# Exploring a nanobody interface with rat beta-microseminoprotein

Target, rat beta-microseminoprotein: MKARLGSLLVLATLVTASNAACSIQRLKRLPNEKSDECTDVDGGKHVLNTYWQKNCEWCFCEKTAITCCTKTLIPVSYDKKRCQRQFHSENCTYSVVERTNPGKTCPVNGWTI

Starting nanobody (VHH): QVQLVESGGGLVQAGDSLRLSCAASGRTFSNYADGWFRQALGKEREFVAVINYSGNITYYTDSVKGRFTISRDNAKNTVYLQMNSLKPEDTAVYYCARGDEFRFFFRVLPIFYDYWGQGTQVTVSS

Backbone model:
């Protein structure tokens, strides 16, 4: 069965309990597979010790694993009664805007990932 | 090169507070992120907290959220870990580490930190 890139469900399964927002894909290498490359779940090839972006994550190729961590900053310090966060998938960001006037931004004093 | 020196560890009772400091010295050519890791006896080193260069982005492992606060003073080239409500489970050697800010998103992986301190012992008795 041919896997199409757009039809493979790439769940960015985030998180162990101690490592929220990162996931680890352990690698099982095929016989004769080069040890200086990673093959991701979509079949993409990546060179050892290099980075790439995927689904609002940064991914990194190690010898035994691919680790993917979110690049999205999450606002945590703002007026939660008057303001709400909105996610923008086009650039993997949150903005914080007034609930009754979403055209107006709110101050954000702290972020996390 | 950069040298990191931790201080402020010690023996305390459960429920007490400690503040760890990580003084950095040496030349740095790019913005950096600083983190704290810890290693309990017989366990692997684990991520505790990270802060970006400007200090406005932080992240904590779940077991310390609400109790520990990472902060920095760039004028003093020092990073702090304020540890409140300490538990016996927090007993470990605490290490500070520094890496390129661009690698901040890989915060839990020790390979992304170029410089490490030698550690300071924190012991929390019950």
């Amino acid at each position: 069965m041919k896997a199409r890139l757009g039809s493979l469900l790439v769940l960015a399964t985030l998180v162990t309990a101690s490592n929220a927002a990162c996931s680890i894909q352990r690698l099982k290498r095929l016989p004769n597979e080069k040890s200086d490359e990673c093959t991701d779940v979509d079949g993409g090839k990546h060179v050892l010790n290099t980075y790439w972006q995927k689904n609002c994550e940064w991914c990194f190729c190690e010898k035994t694993a691919i680790t993917c961590c979110t690049k999205t900053l999450i606002p945590v310090s703002y007026d939660k009664k008057r303001c709400q966060r909105q996610f923008h998938s086009e650039n993997c960001t949150y903005s914080v805007v007034e609930r009754t006037n979403p055209g107006k931004t709110c101050p954000v004093n702290g972020w996390t990932i | 090169q950069v040298q990191l020196v931790e201080s402020g560890g010690g023996l305390v009772q459960a429920g007490d507070s400690l503040r760890l400091s990580c003084a950095a010295s040496g030349r740095t050519f790019s913005n950096y992120a600083d983190g704290w890791f810890r290693q309990a006896l017989g366990k692997e080193r684990e991520f505790v907290a990270v802060i970006n260069y400007s200090g406005n982005i932080t992240y904590y492992t779940d077991s310390v959220k609400g109790r520990f606060t990472i902060s920095r003073d760039n004028a003093k080239n020092t990073v702090y870990l304020q540890m409140n409500s300490l538990k016996p489970e927090d007993t470990a050697v605490y290490y500070c580490a520094r890496g390129d800010e661009f690698r901040f998103f890989f915060r839990v992986l020790p390979i992304f930190y170029d410089y490490w301190g030698q550690g300071t012992q924190v012991t929390v008795s019950s």

The site consists mostly of target strands, with loop residues N19 to A21, K71, L73 and I113 alongside. The binder's CDR2 pairs backbone to backbone with the target's C-terminal strand at W111. Its CDR3 lays a group of phenylalanines across a largely hydrophobic surface that includes target Y51, W58, F60 and I113.

Residues are numbered sequentially along each chain, without an antibody numbering scheme. All structures, and every gain, loss or unchanged result described here, are computed estimates rather than measurements. Each round starts from the working design, the best sequence so far.

## CDR3 and the hydrophobic face

Round 1 makes two replacements in the binder's CDR3, F102L and I111M. F102 has no consistent contact with the target, and I111 only grazes target E62. Predicted affinity decreases sharply, and the starting sequence remains the working design. The variant cannot be placed reliably on the target. The sparse original contacts do not explain so large a loss, and neither replacement can be singled out.

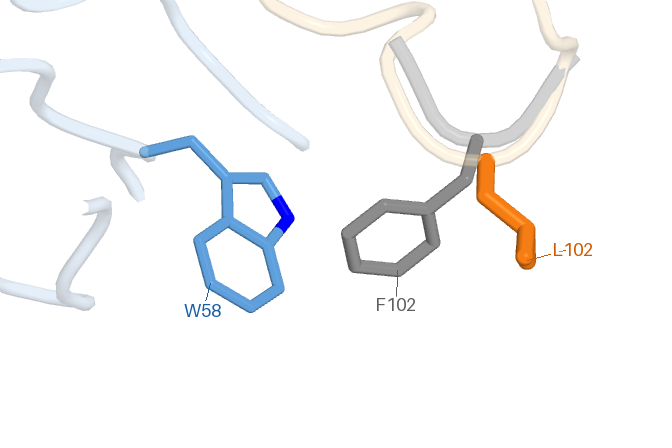
F102L overlaid on the earlier pose, with the old side chain in gray, the new one in orange and target W58 in blue. Dashes in these pictures mark polar contacts in a single prediction; the description keeps to bonds found in a majority of the models.

Round 2 combines F105L and R107V. Binder F105 rests against target W58, K71, L73 and I113, while R107 has no lasting partner. Predicted affinity is essentially unchanged, and the pair is not carried forward. L105 keeps only K71 and I113, but the binder shifts so that its Y59 meets target N19 and its V108 meets target C22. These new contacts may offset what the smaller leucine gives up.

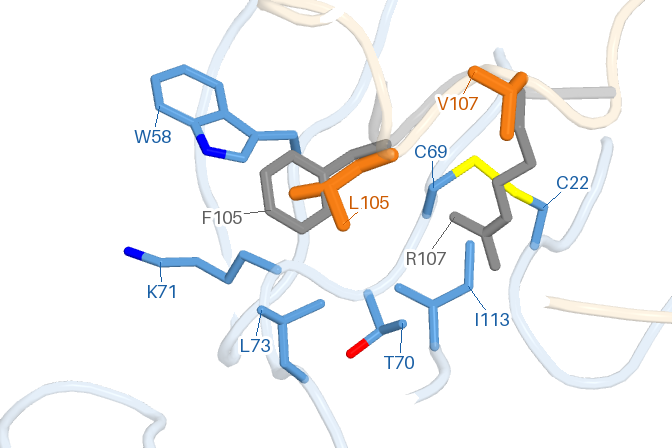
F105L and R107V, shown with target C22, W58, K71, L73 and I113.

## The edges of the hydrophobic face

Round 3 pairs N56K in CDR2 with F112V in CDR3. The backbone of binder N56 hydrogen-bonds to that of target W111, and binder F112 lies against target F60. The result is a much poorer predicted binder, and both replacements are dropped. No dependable binding arrangement emerges. Valine may be too short to cover F60, though the lysine could also contribute.

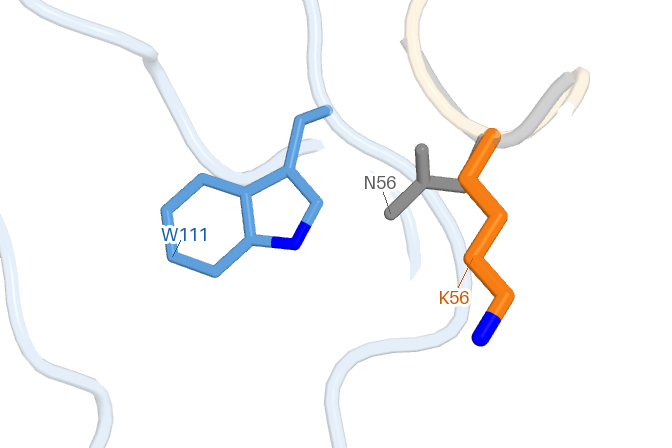
N56K superimposed on the earlier pose beside target W111.

Round 4 tests L109Y alone, at a CDR3 leucine that touches target T67. The modelled interface deteriorates severely, so leucine stays. With the variant's placement uncertain, the reason is an inference: a longer, rigid ring ending in a hydroxyl may not fit where leucine does.

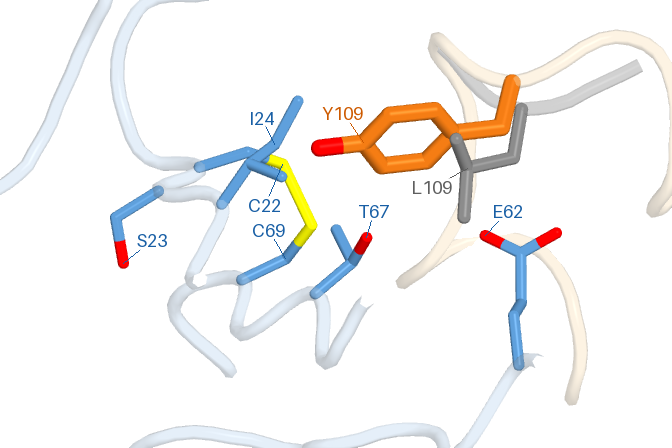
L109Y on the earlier pose, among target C22, I24, E62, T67 and C69.

## The central phenylalanines

Round 5 introduces F106I. Binder F106 sits at the heart of the site, in contact with target Y51, W58, C59, F60 and C69. The predicted loss is large, and phenylalanine is retained. The variant has no well-defined bound position. Isoleucine is also hydrophobic, so this part of the target probably needs the reach and flat face of a ring among its own aromatic residues.

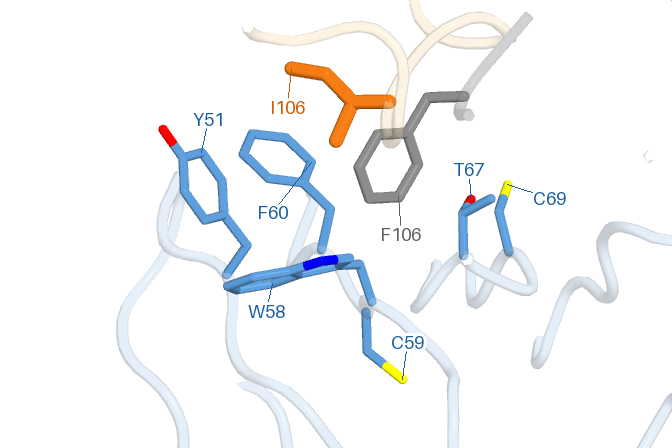
F106I surrounded by target Y51, W58, C59, F60, T67 and C69.

Round 6 exchanges two binder rings for other aromatics, F105Y and F112W. F105 contacts target W58, K71, L73 and I113, and F112 contacts target F60. This variant is expected to be a far weaker binder and is set aside. Its contacts cannot be read with confidence. A hydroxyl may be costly to bury at position 105, or tryptophan may be too bulky at 112, but the pair does not separate these possibilities.

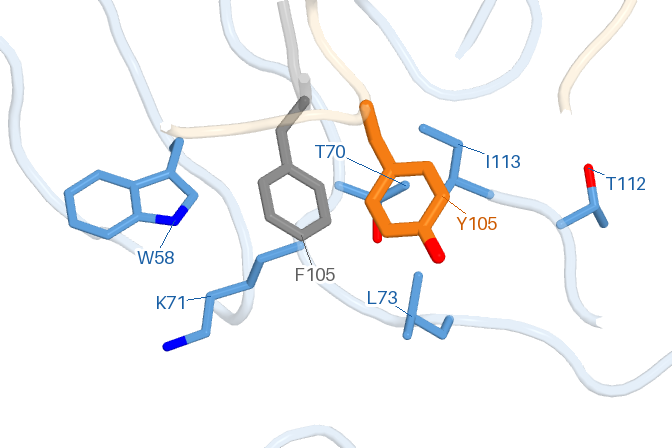
F105Y placed on the earlier pose near target W58, K71, L73 and I113.

## CDR2 and the contacts with target Y51 and F60

Round 7 makes I57M and Y59W in CDR2. Binder I57 leans on target L73 and W111, and binder Y59 on target A20 and I113. Predicted affinity falls steeply, leaving the working design as it is. The model gives no trustworthy complex. Beta-branched isoleucine favors an extended backbone, so losing it could loosen the strand pairing, while the larger tryptophan could crowd its neighbors.

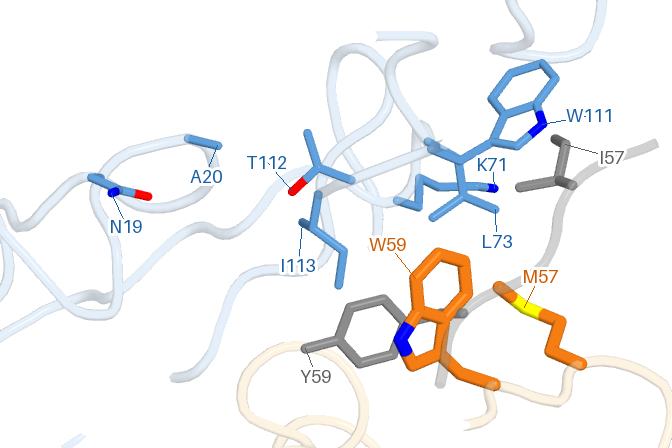
I57M and Y59W with target N19, A20, L73, W111 and I113.

In round 8 the replacement is R103D. This CDR3 arginine both hydrogen-bonds to target Y51 and lies against it. The variant is a far poorer predicted binder and is discarded. It finds no convincing position on the target. Aspartate reverses the charge and is much shorter, so it probably cannot cover the tyrosine ring as arginine does.

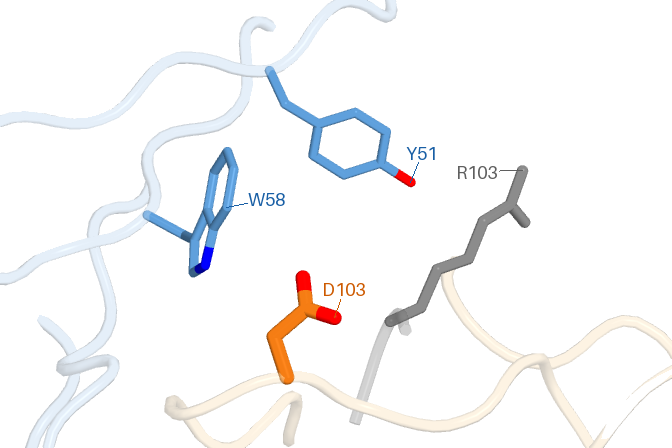
R103D overlaid on the earlier pose next to target Y51 and W58.

Round 9 combines T58A and F112Y. Binder T58 forms backbone hydrogen bonds with target W111 and T112, while binder F112 touches target F60. A large predicted loss follows, and neither replacement is kept. The binding geometry is unresolved. Alanine can still make backbone bonds but favors strands less than threonine does, and tyrosine adds a polar group to a nonpolar contact. Either could be responsible.

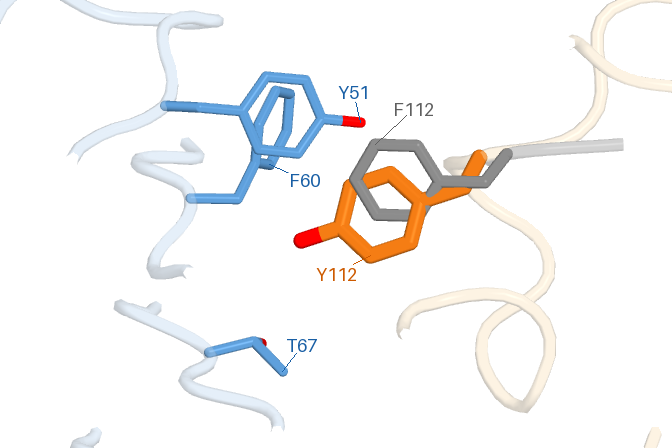
F112Y with target Y51, F60 and T67.

Round 10 changes that same partner of target F60 on its own, with F112L. Predicted affinity decreases greatly, and F112 stays. No reliable complex is available to inspect, but the single replacement suggests that ring-against-ring packing matters here. The variants carrying valine, tryptophan and tyrosine are consistent with a specific preference for phenylalanine, although each includes a second replacement.

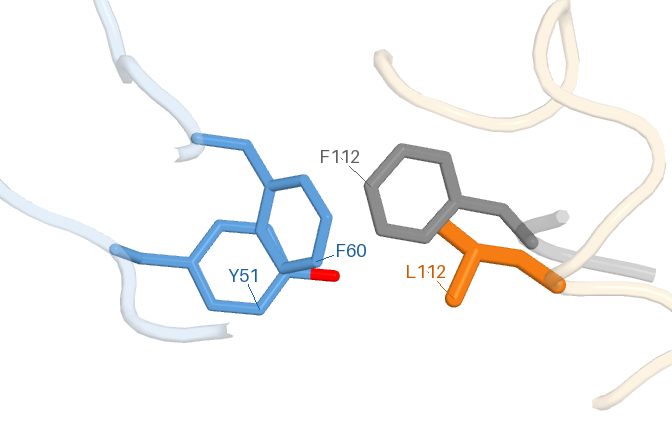
F112L beside target Y51 and F60.

Round 11 tries N56W, at the binder residue whose backbone pairs with target W111. The modelled interface deteriorates badly, and asparagine is retained. The nanobody no longer has a clear placement. Although the original bond uses only backbone atoms, the side chain seems to matter, perhaps because compact asparagine supports the local shape of CDR2. That would also fit the lysine variant in round 3.

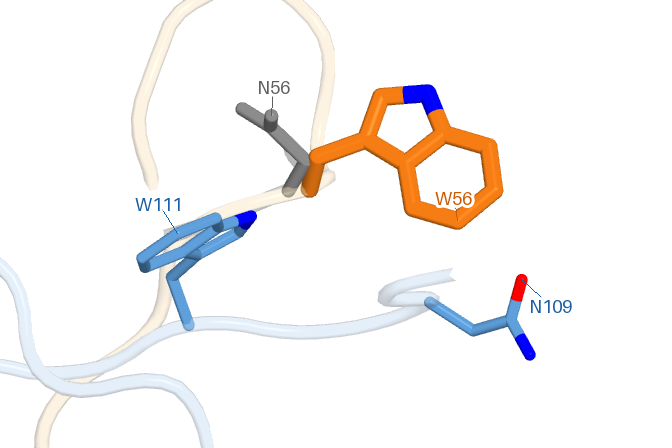
N56W near target N109 and W111.

## The rim at target E62

Round 12 makes I111R, at the CDR3 isoleucine that only brushes target E62. Predicted affinity increases strongly, and this variant becomes the working design. Binder R111 lies along E62, forms a salt bridge with it and hydrogen-bonds to target T67. Nearby, binder L109 trades its contact with T67 for one with target C22. The likely reason for the gain is that a long, positively charged side chain can reach and complement a carboxylate to which isoleucine offers little.

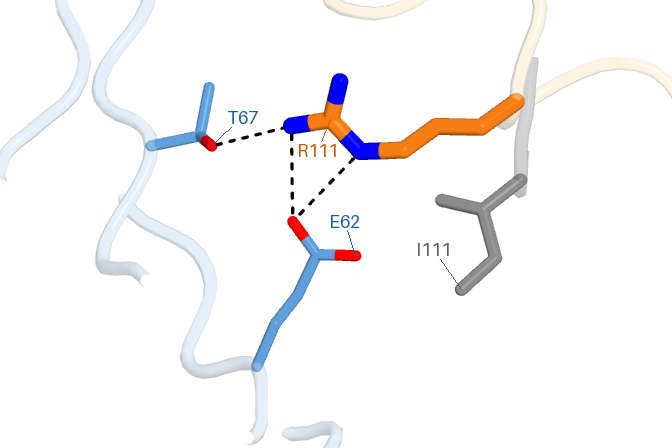
I111R with target E62 and T67.

## Around the target's C-terminus

Round 13 combines Y59F and F105S. In the working design, binder Y59 now touches target A21 and I113, and binder F105 lies along target T70, K71, T72, L73 and I113. The variant is expected to be a much weaker binder and is not adopted. Its bound arrangement is uncertain. Small, polar serine would plausibly leave much of that surface uncovered, though loss of the tyrosine hydroxyl may also play a part.

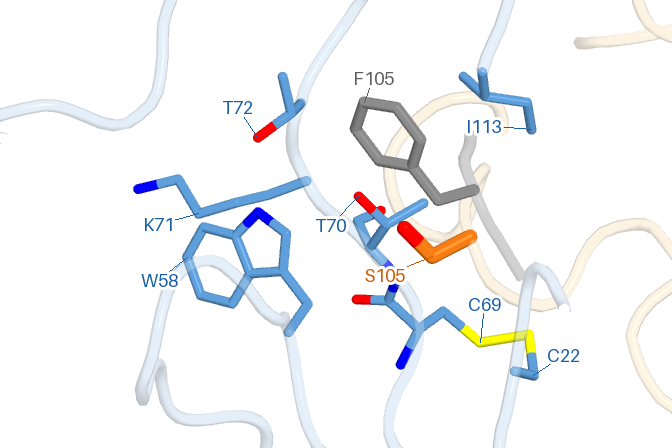
F105S on the earlier pose, with target W58, T70, K71, T72 and I113.

Round 14 removes the same binder side chain from target T70 to L73 and I113, using F105G alone. Again the predicted loss is large, and the working design stands. The model cannot settle on a placement. Glycine offers no side-chain packing and makes the loop more flexible, so position 105 probably needs a sizeable nonpolar group.

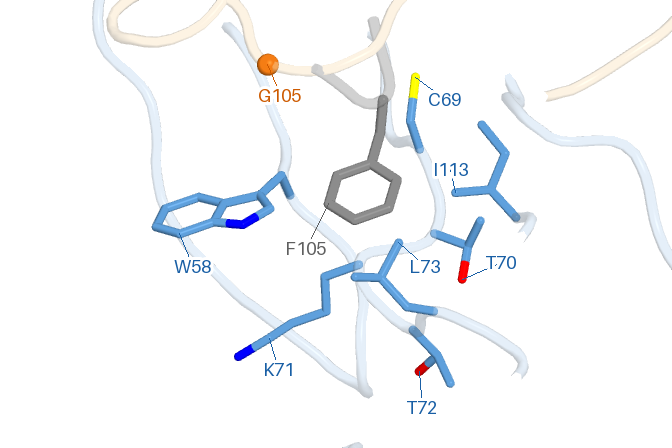
F105G superimposed on the earlier pose, with target W58, C69 to L73 and I113.

Round 15 tests T58H, at the CDR2 threonine that makes backbone hydrogen bonds with target W111 and T112. The variant is a poorer predicted binder, though by less than in the other losses, and threonine stays. H58 preserves both bonds, so the contacts do not explain the decrease. Threonine's preference for strands is a possible reason that would also suit the alanine variant in round 9.

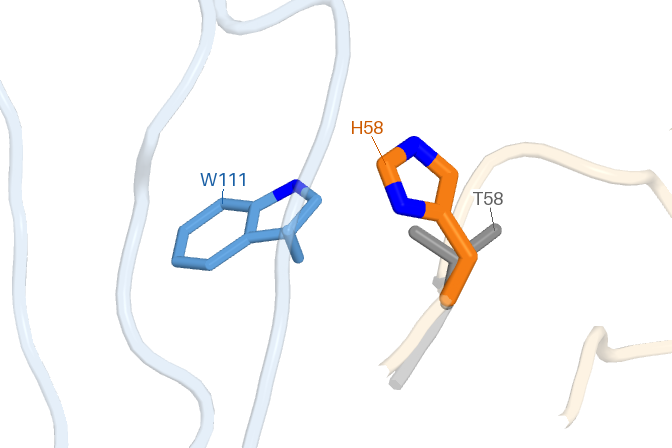
T58H alongside target W111.

Round 16 pairs E101N with F105M. Binder E101 has no persistent target contact, while F105 covers target T70 to L73 and I113. The modelled interface improves, and both replacements enter the working design. N101 likewise has no steady partner. M105 keeps target T70, K71 and I113, gives up T72 and L73, and reaches W58 and C69. Flexible methionine may follow this surface more closely than a rigid ring does. Removing the negative charge at position 101 could also help, so the gain belongs to the pair.

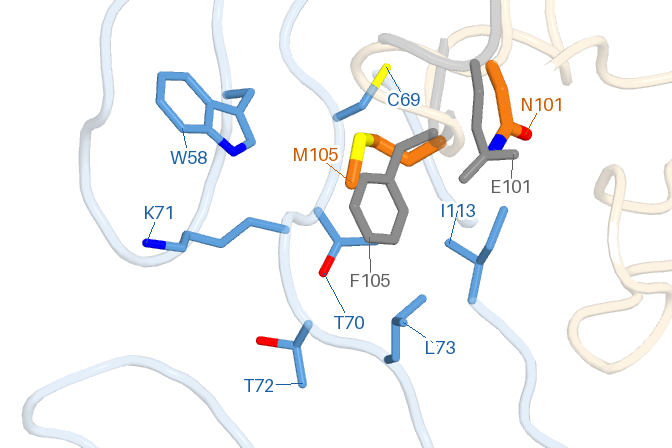
F105M and E101N with target W58, C69 to L73 and I113.

## The whole interface

The best design overall carries E101N, F105M and I111R. It is expected to be a far stronger binder than the starting nanobody, and its interface is modelled with confidence.

Final sequence: QVQLVESGGGLVQAGDSLRLSCAASGRTFSNYADGWFRQALGKEREFVAVINYSGNITYYTDSVKGRFTISRDNAKNTVYLQMNSLKPEDTAVYYCARGDNFRFMFRVLPRFYDYWGQGTQVTVSS

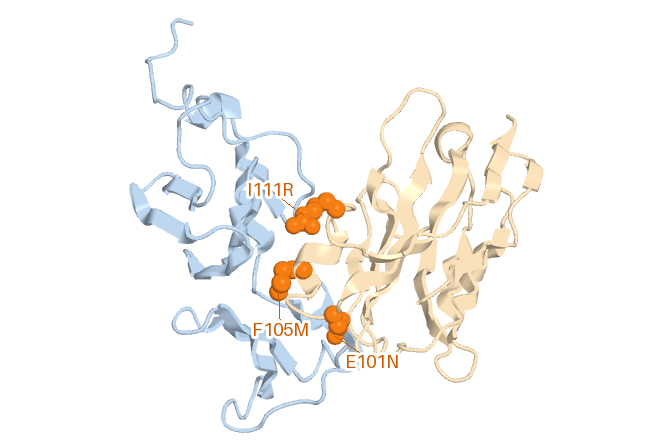
The whole final complex, with the target in pale blue, the binder in pale orange and the side chains that differ from the start as orange spheres.

The predictions favor a CDR3 with an aromatic core. Binder F106 sits among target Y51, W58, C59, F60, T67 and C69, and binder F112 covers target F60. Binder R103 lays its long side chain against target Y51 and W58. Position 105 appears to need nonpolar bulk but not necessarily a ring, since leucine is tolerated and methionine is favored, each alongside another replacement. At the rim, arginine at binder position 111, paired with target E62, gives the one predicted gain traceable to a single replacement.

In CDR2, the predictions favor keeping N56 and T58 for backbone pairing at target W111, with I57 and Y59 covering target L73 and I113 respectively.

Among the binder replacements tested alone, they disfavor aliphatic side chains at 106 and 112, glycine at 105, aspartate at 103, and rings at 56, 58 and 109. In the models, this target prefers a binder that preserves the strand pairing, fits the hydrophobic face closely and brings a positive charge to the acidic rim.